Biochemist: The target is a PPPDE domain-containing protein from Pseudogymnoascus, possibly a single domain of it: MPRLYIAMYEAGTGNYEHWALCVDGDGDNAPTIFEVSGEHGTFAKSAVQDEPESRLLHKRNIAVGEVNERDMPELLKVIDDAKVDNETTEWNCQDYVIEILETLYEECIIDEDDEEFKRGMKKAKDKYFGPL

The starting design is a 90-residue minibinder: SKELARELRRLLQQLVKRVLRYKAGMISEEVLNGPSGEDLVRAVIEAVYKAFGLRVPEAIKARVRAELRKMGVSEDVQDIADEMLSRVMQ

Predicted complex (target, then binder):
């Protein structure tokens, strides 16, 4: 079953870490990195097959569960349909990742009993501009 | 619908981020309530209407507070958000 994880990167010139959603490839294929790049007003989505650890400034990965291979088309549709908000000042790359993951969970693409998802989301949210 | 509820939650998260920046001293009250803050509040009001059919200011504020409580935010954040809503709806 393909695993999901959040790759986190040290901030460049901004005041927050860069996040990307990573999905394991089939068999020996490289993972796909789903993210937005840019800054407020210019965020653009991308999807690239690459090892997130090999990219500059990689800090950590946080596991956020797994999906059944049969659900991969639905996962890809959720990501393809995900909103890129260049209108709201506070919205950034971290929101892109969180919103996709929450949608995958609500649509039962990630199992409601997936404990790795629950723990991983808690860890990620602890790093998301601090506690609410 | 699920989509409407999702959009409201998304906008509320952005409102919370703005309030937290204000509480941290990163932006002033003038910036908090500036044009971009007003735009965000208006988007929240519209999303509440779309998701729940609420148009009365007090009903909108009550619904926003209920949704923020579900998100686990502090009373201080809820109170500041309520004031921002009141400011736009006055």
């Amino acid at each position: 079953m393909p695993r999901l994880y959040i790759a986190m990167y040290e901030a460049g010139t901004g005041n927050y870490e860069h996040w990307a959603l990573c999905v394991d490839g089939d068999g020996d294929n490289a993972p796909t990195i789903f993210e937005v790049s840019g800054e407020h007003g210019t965020f653009a989505k991308s999807a690239v097959q690459d090892e997130p650890e090999s990219r500059l400034l990689h800090k950590r990965n946080i596991a956020v569960g797994e999906v059944n291979e049969r659900d991969m088309p639905e996962l890809l549709k959720v990501i393809d349909d995900a909103k890129v908000d260049n209108e709201t000042t506070e919205w950034n790359c971290q929101d892109y990742v969180i919103e996709i993951l929450e949608t995958l969970y609500e649509e039962c693409i990630i199992d409601e009993d997936d404990e790795e998802f629950k723990r991983g989301m808690k860890k990620a949210k602890d790093k998301y501009f601090g506690p609410l | 619908s699920k989509e409407l509820a999702r959009e409201l939650r998304r906008l509320l998260q952005q409102l919370v981020k703005r309030v937290l920046r204000y509480k941290a001293g990163m932006i002033s009250e003038e910036v908090l309530n500036g044009p971009s803050g007003e735009d965000l509040v208006r988007a929240v009001i519209e999303a509440v209407y779309k998701a729940f059919g609420l148009r009365v200011p007090e009903a909108i504020k009550a619904r926003v507070r209920a949704e923020l409580r579900k998100m686990g935010v502090s009373e201080d954040v809820q109170d500041i958000a309520d004031e921002m809503l009141s400011r736009v709806m006055q």

What does the site look like?

Structural biologist: It is mostly acidic. A target loop presents Lys83, Asp85 and the stretch from Glu87 to Asn92, while target helices supply Asp95, Glu99, Glu102, Glu106, Glu107, Tyr128 and Phe129. The binder lays helix 1 across this surface, with helix 3 beside the loop. All the structures and binding outcomes we discuss come from computation, not measurement.

Biochemist: Binder Gln14, in helix 1, rests against target Thr88 and Trp91 and hydrogen-bonds to Asp95 and the Trp91 backbone. What does Q14H do to binding?

Structural biologist: Predicted binding falls sharply. No reliable pose emerges, so I can only suggest that the rigid, polar imidazole fits poorly against the loop.

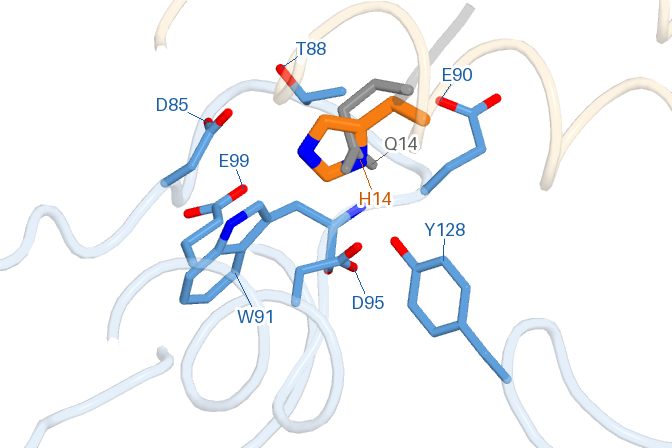
Q14H near target Thr88, Trp91 and Asp95, with the old side chain gray, the new one orange and target residues blue. In every panel, a dashed line is a polar contact in that particular model; the text follows the consensus of the predictions, so the two can differ.

Biochemist: Binder Arg6, early in helix 1, touches target Thr103 and forms salt bridges with Glu106 and Glu107. Is R6E worse than the incumbent, our best design so far?

Structural biologist: Yes, it is predicted to bind far worse, with no settled placement. A carboxylate facing two glutamates probably turns attraction into repulsion.

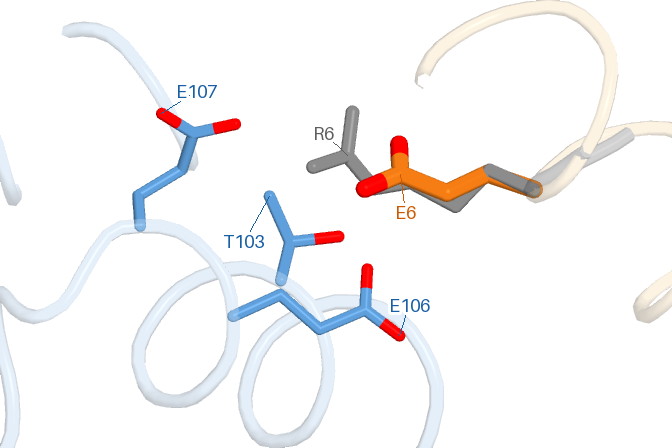
R6E laid onto the earlier pose, beside target Thr103, Glu106 and Glu107.

Biochemist: One turn along, binder Arg10 pairs with target Asp85 and lies against Glu99 and the like-charged Lys83. Is the binder improved by R10L?

Structural biologist: It appears not; modelled binding worsens greatly, and the docking becomes uncertain. Losing the salt bridge presumably outweighs any relief from repulsion by the lysine.

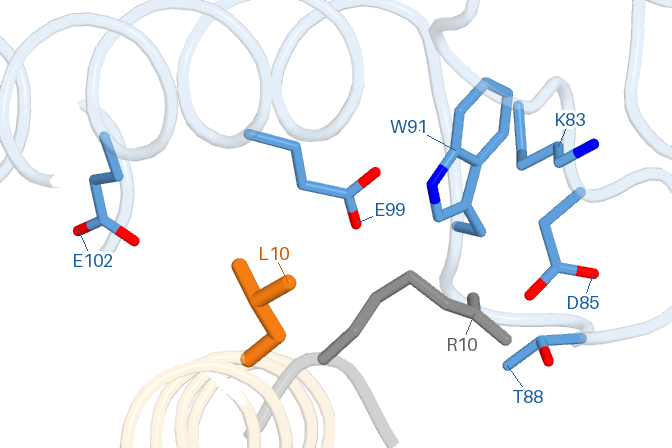
R10L among target Lys83, Asp85 and Glu99.

Biochemist: Should I expect a boost from R10Y, which offers those same neighbours an aromatic ring?

Structural biologist: No, expect a steep decline. Again there is no trustworthy pose. Neither leucine nor tyrosine substitutes for arginine, which suggests that its charge matters.

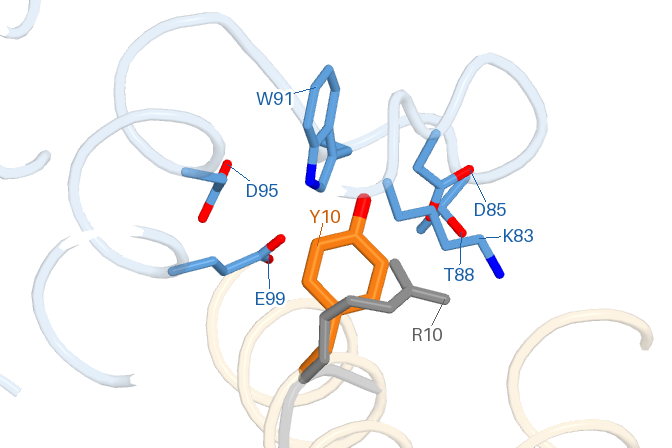
R10Y superimposed on the earlier pose, near target Lys83, Asp85 and Glu99.

Biochemist: Back at binder Gln14, with its hydrogen bonds to target Trp91 and Asp95, is Q14L harmful or helpful?

Structural biologist: Very helpful in the prediction, and it becomes the incumbent. Leu14 nestles against target Thr88, Glu90 and Trp91. Covering their nonpolar surfaces seems worth more than the hydrogen bonds, which have to compete with water.

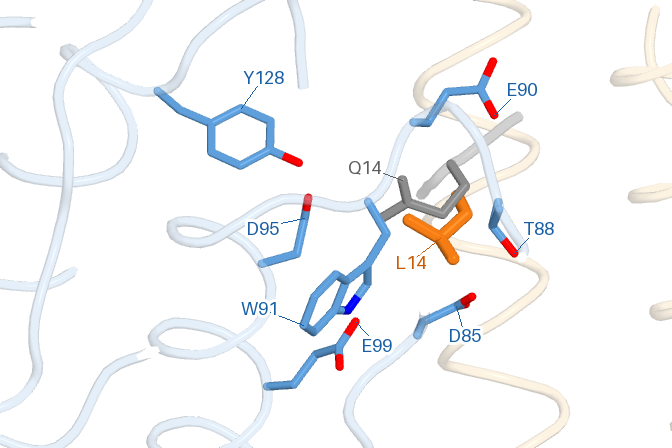
Q14L beside target Thr88, Glu90 and Trp91.

Biochemist: Binder Lys17, in helix 1, pairs with target Asp95, hydrogen-bonds to the Glu90 backbone and leans on Tyr128. Is K17Y a gain-of-affinity mutation?

Structural biologist: No, computed affinity drops heavily. The binder adopts a different pose, with Tyr17 against target Pro73 and Leu76. The lysine's polar contacts probably help hold the helix in register.

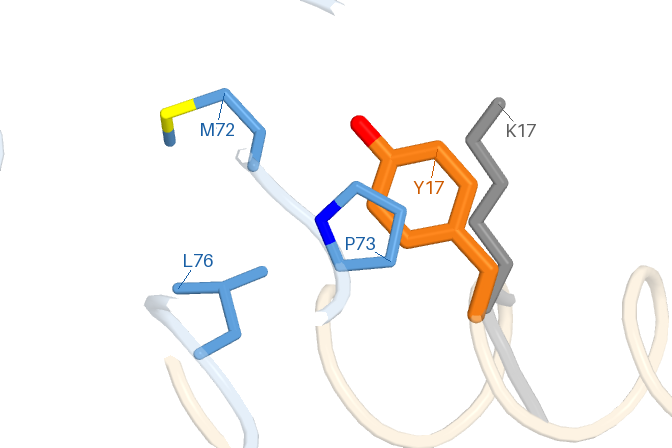
K17Y near target Met72, Pro73 and Leu76, with the old binder laid onto the new pose.

Biochemist: How would you summarise L14D, at the binder leucine that covers target Thr88, Glu90 and Trp91?

Structural biologist: Greatly reduced predicted binding, without a dependable pose. Aspartate likely gives up the nonpolar packing while bringing negative charge into acidic surroundings.

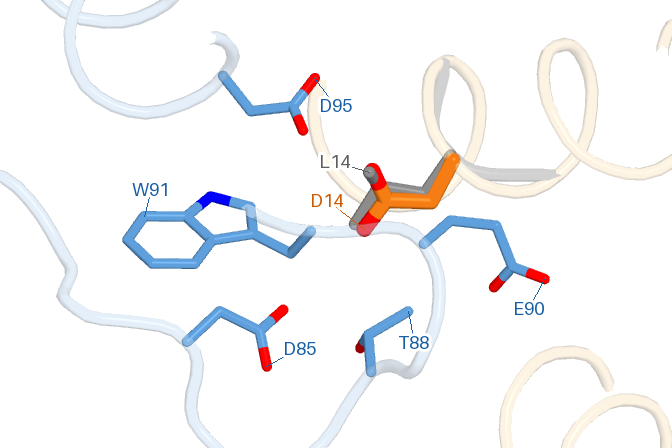
L14D placed on the earlier pose, near target Glu90, Trp91 and Asp95.

Biochemist: In the incumbent's helix 1, Arg9 pairs with target Glu106 and Arg21 rests on target Phe129. Does R9F/R21Y make a worse binder?

Structural biologist: Yes, much worse as modelled. Phe9 touches target Glu102, and Tyr21 meets target Glu90 and Leu132. The position 9 salt bridge disappears, as does one between binder Lys2 and target Glu107. The new packing may not repay those losses, but I cannot blame either mutation alone.

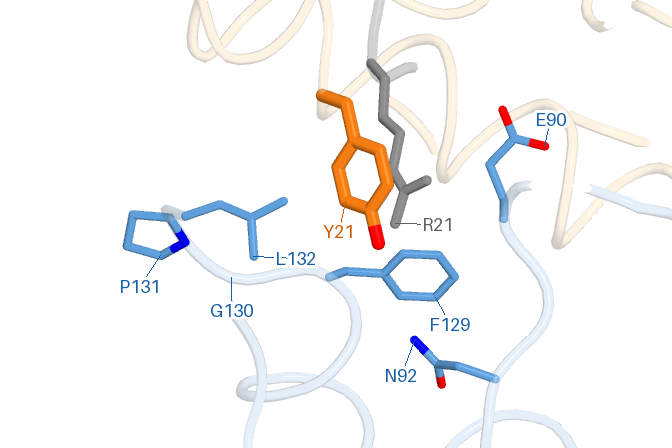
R21Y with target Glu90, Phe129 and Leu132.

Biochemist: Binder Glu7 and Arg9 form salt bridges with target Lys83 and Glu106, respectively. Does E7Y/R9T improve the design?

Structural biologist: Apparently not; predicted binding is far weaker. Neither new residue keeps a steady partner, and binder Lys2 and Arg6 lose touch with target Glu107 and Thr103, respectively, though Arg6 settles against Glu106. This end of helix 1 seems to rely on charge pairing.

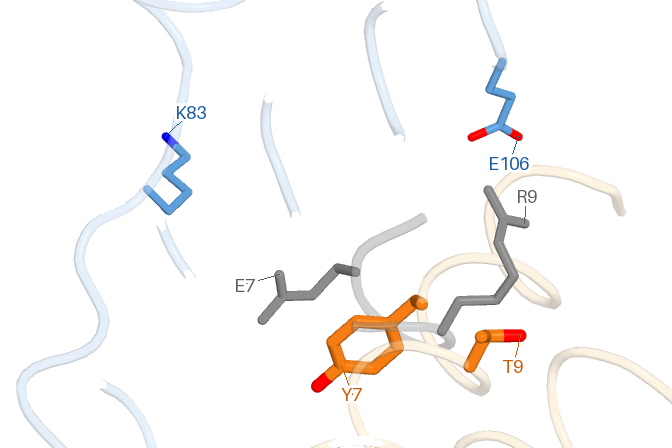
E7Y/R9T opposite target Lys83 and Glu106.

Biochemist: Binder Asp39, in helix 3, has no lasting contact with the target. Should I expect D39K to boost binding?

Structural biologist: Yes, a boost is predicted, and Q14L/D39K is now the incumbent. Lys39 forms a salt bridge with target Glu87. The longer, positive side chain plausibly gives helix 3 an extra hold on the acidic loop.

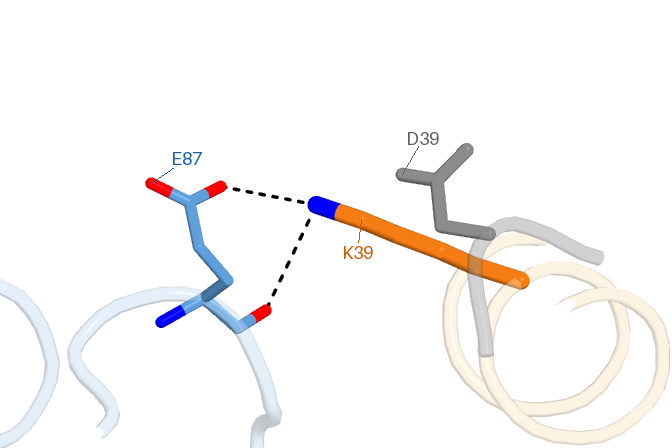
D39K beside target Glu87.

Biochemist: Next door, binder Leu40 only grazes target Thr88 and Glu90. Does L40N help or harm the complex?

Structural biologist: It harms the modelled complex badly. Asn40 still brushes target Thr88, so the contacts do not explain the size of the drop. Leucine might support the binder's own helical packing.

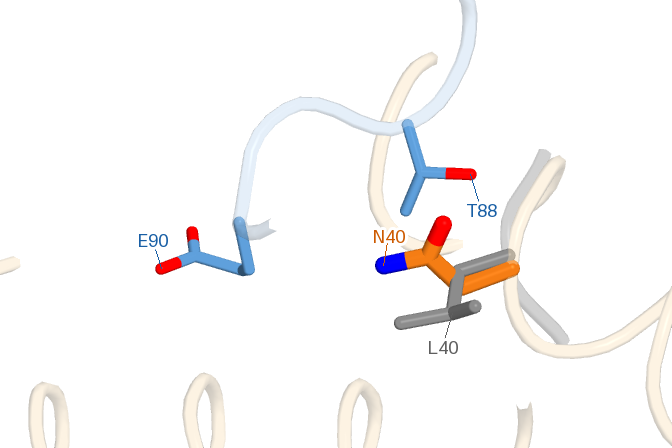
L40N near target Thr88 and Glu90.

Biochemist: Met26, in a binder loop, lies against target Leu132. Does M26E gain affinity?

Structural biologist: No, it reduces predicted affinity. Glu26 finds no stable partner, and binder Val16 leaves target Phe129, although binder Lys17 now touches that ring and binder Leu40 meets target Thr88. A charged side chain is probably a poor companion for the target's leucine.

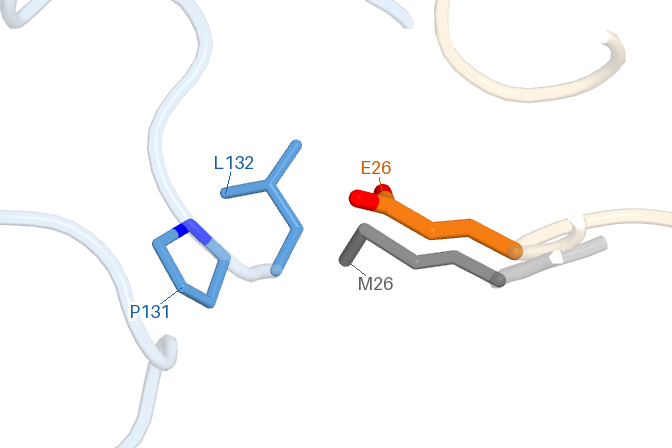
M26E next to target Pro131 and Leu132.

Biochemist: Binder Ser36, in helix 3, just reaches target Thr89. What is the consequence of S36D?

Structural biologist: Computed binding is essentially unaltered, so the incumbent stays. Asp36 sits against target Thr89 and hydrogen-bonds to it, but the cost of stripping water from a carboxylate may cancel that gain.

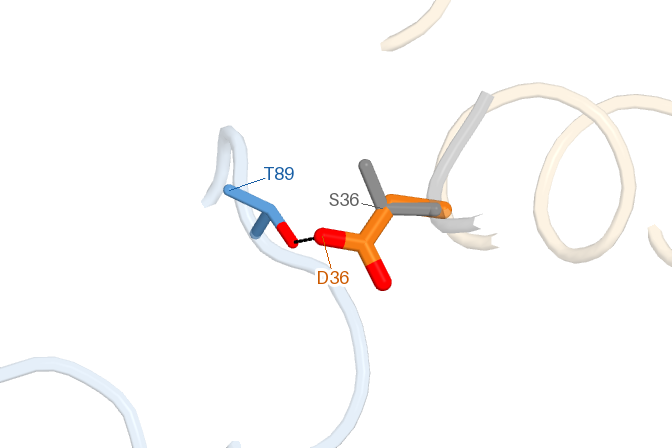
S36D beside target Thr89.

Biochemist: Binder Arg10 pairs with target Asp85, and binder Lys39 with target Glu87. Is R10W/K39R worse than the incumbent?

Structural biologist: Yes, far worse by prediction, with no convincing pose. I suspect R10W, since K39R preserves charge and the earlier Arg10 replacements fare poorly, but this design does not separate the two.

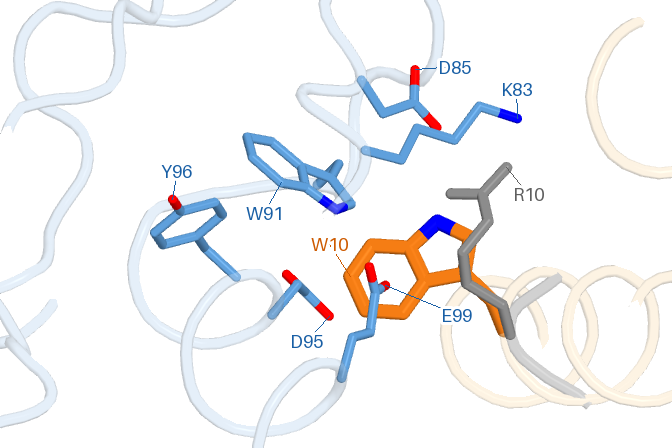
R10W overlaid on the earlier pose, near target Lys83, Asp85 and Glu99.

Biochemist: In helix 1, binder Glu7 pairs with target Lys83, and binder Arg18 with target Glu90. Is E7K/R18K an improvement?

Structural biologist: It appears not; modelled binding deteriorates markedly. Lys18 keeps both packing and salt bridge at target Glu90, whereas Lys7 has no steady partner and binder Arg10 loses its bridge to target Asp85. New contacts, including binder Arg9 with target Glu102, seem not to compensate. The charge reversal is the likelier cause, though it is not isolated.

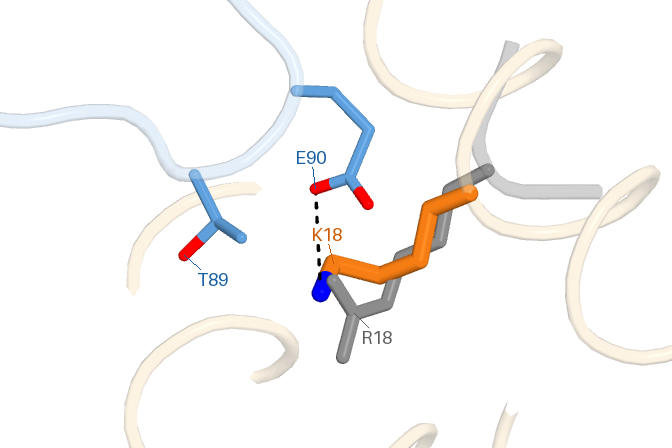
R18K with target Thr89 and Glu90.

Biochemist: Would you expect a boost from L14Y, enlarging the binder side chain that meets target Thr88, Glu90 and Trp91?

Structural biologist: No, expect a large decline. Tyr14 keeps those neighbours, touches target Asp95 and hydrogen-bonds to Glu99, yet binder Glu7, Arg10 and Lys39 all lose their salt bridges. The bulky ring may nudge the binder away from the loop, so extra local contacts can come at a price elsewhere.

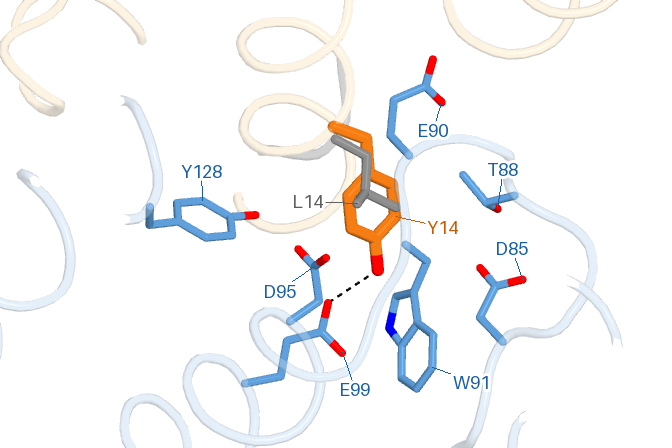
L14Y among target Thr88, Trp91, Asp95 and Glu99.

Biochemist: R9D/R10Y replaces the binder arginines paired with target Glu106 and Asp85. Harmful or helpful?

Structural biologist: Very harmful in the prediction, leaving the pose unresolved. R10Y alone already does that in the starting design. An aspartate facing target Glu106 could add repulsion, but its share is unknown.

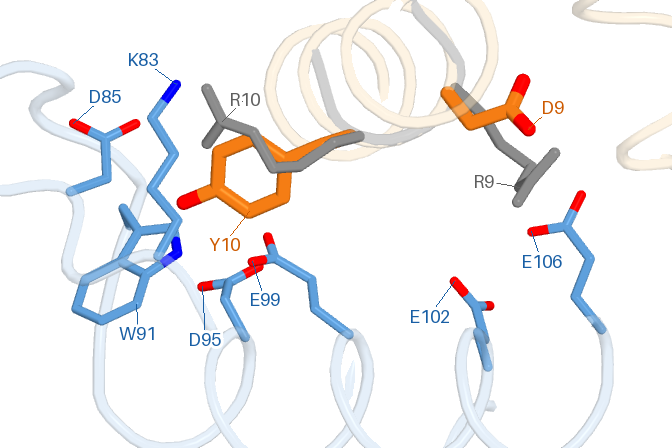
R9D/R10Y laid onto the earlier pose, near target Asp85, Glu99, Glu102 and Glu106.

Biochemist: Binder Lys17 engages target Glu90, Asp95 and Tyr128, while binder Phe52, in helix 3, has no consistent target contact. Does K17R/F52D raise affinity?

Structural biologist: No, predicted affinity is much lower. Arg17 retains the salt bridge and backbone hydrogen bond, and adds a hydrogen bond to target Tyr128. Binder Val16 loses target Phe129, but the contacts explain little. F52D might destabilise the binder's fold, although neither mutation appears alone.

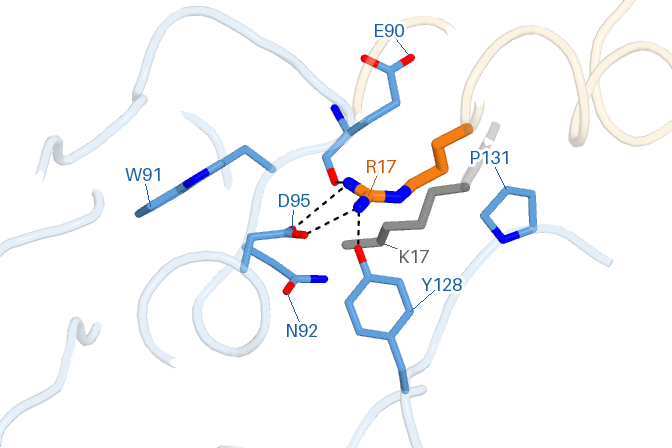
K17R with target Glu90, Asp95 and Tyr128.

Biochemist: In the incumbent, Gln13 of helix 1 hydrogen-bonds to target Glu102 and Lys125, and binder Ser36 skims target Thr89. How would you sum up Q13R/S36D?

Structural biologist: Enhanced predicted binding, making this the incumbent. Arg13 forms salt bridges with target Asp95 and Glu99, lies against Ile98 and Tyr128, and hydrogen-bonds to that tyrosine. Binder Asp36 hydrogen-bonds to target Thr89, and binder Arg10 gains a bridge to target Glu99. Since S36D alone is roughly neutral, Q13R probably drives the gain, its long side chain supplying both packing and positive charge.

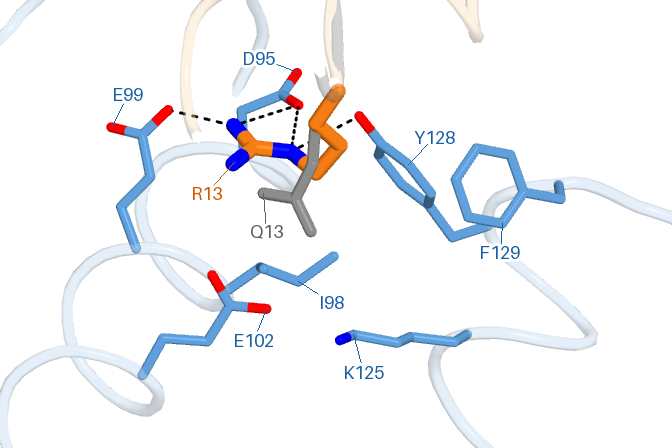
Q13R among target Asp95, Ile98, Glu99 and Tyr128.

Biochemist: Which design is best overall?

Structural biologist: Q13R/Q14L/S36D/D39K, which has a confidently modelled interface and is predicted to bind far better than the start. Its sequence is: SKELARELRRLLRLLVKRVLRYKAGMISEEVLNGPDGEKLVRAVIEAVYKAFGLRVPEAIKARVRAELRKMGVSEDVQDIADEMLSRVMQ

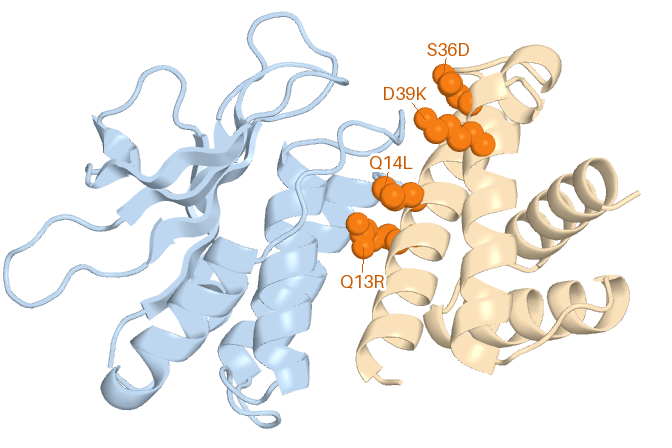
The whole final complex, with the target pale blue, the binder pale orange and the Q13R/Q14L/S36D/D39K side chains as orange spheres.

Biochemist: So what does this target want from a binder?

Structural biologist: The predictions favor a positively charged helix with a well-fitted nonpolar residue against the target loop. On the binder, that means arginine at position 6 for target Glu106 and Glu107, arginines at 10 and 13 for target Asp85, Asp95 and Glu99, and lysine at 17 for target Asp95 and the Glu90 backbone. At position 14, beside target Trp91, leucine outranks glutamine, histidine, aspartate and tyrosine.

Around that centre, they favor binder Lys39 opposite target Glu87, and keeping the binder's nonpolar Met26 and Leu40. Position 36 accepts serine or aspartate. Binder Glu7, Arg9, Arg18 and Arg21 add salt bridges and seem worth retaining, though that evidence comes only from paired mutations.

Biochemist: And what should I avoid?

Structural biologist: The predictions argue against acids at binder positions 6, 14 and 26, against trading the charges at 10 or 17 for uncharged bulk, and against an oversized residue at 14. Positive charge should be matched to a partner, since binder position 7 faces a target lysine. Be cautious, too, about making hydrophobic residues polar merely because they have little contact with the target, as they may be holding the binder in shape.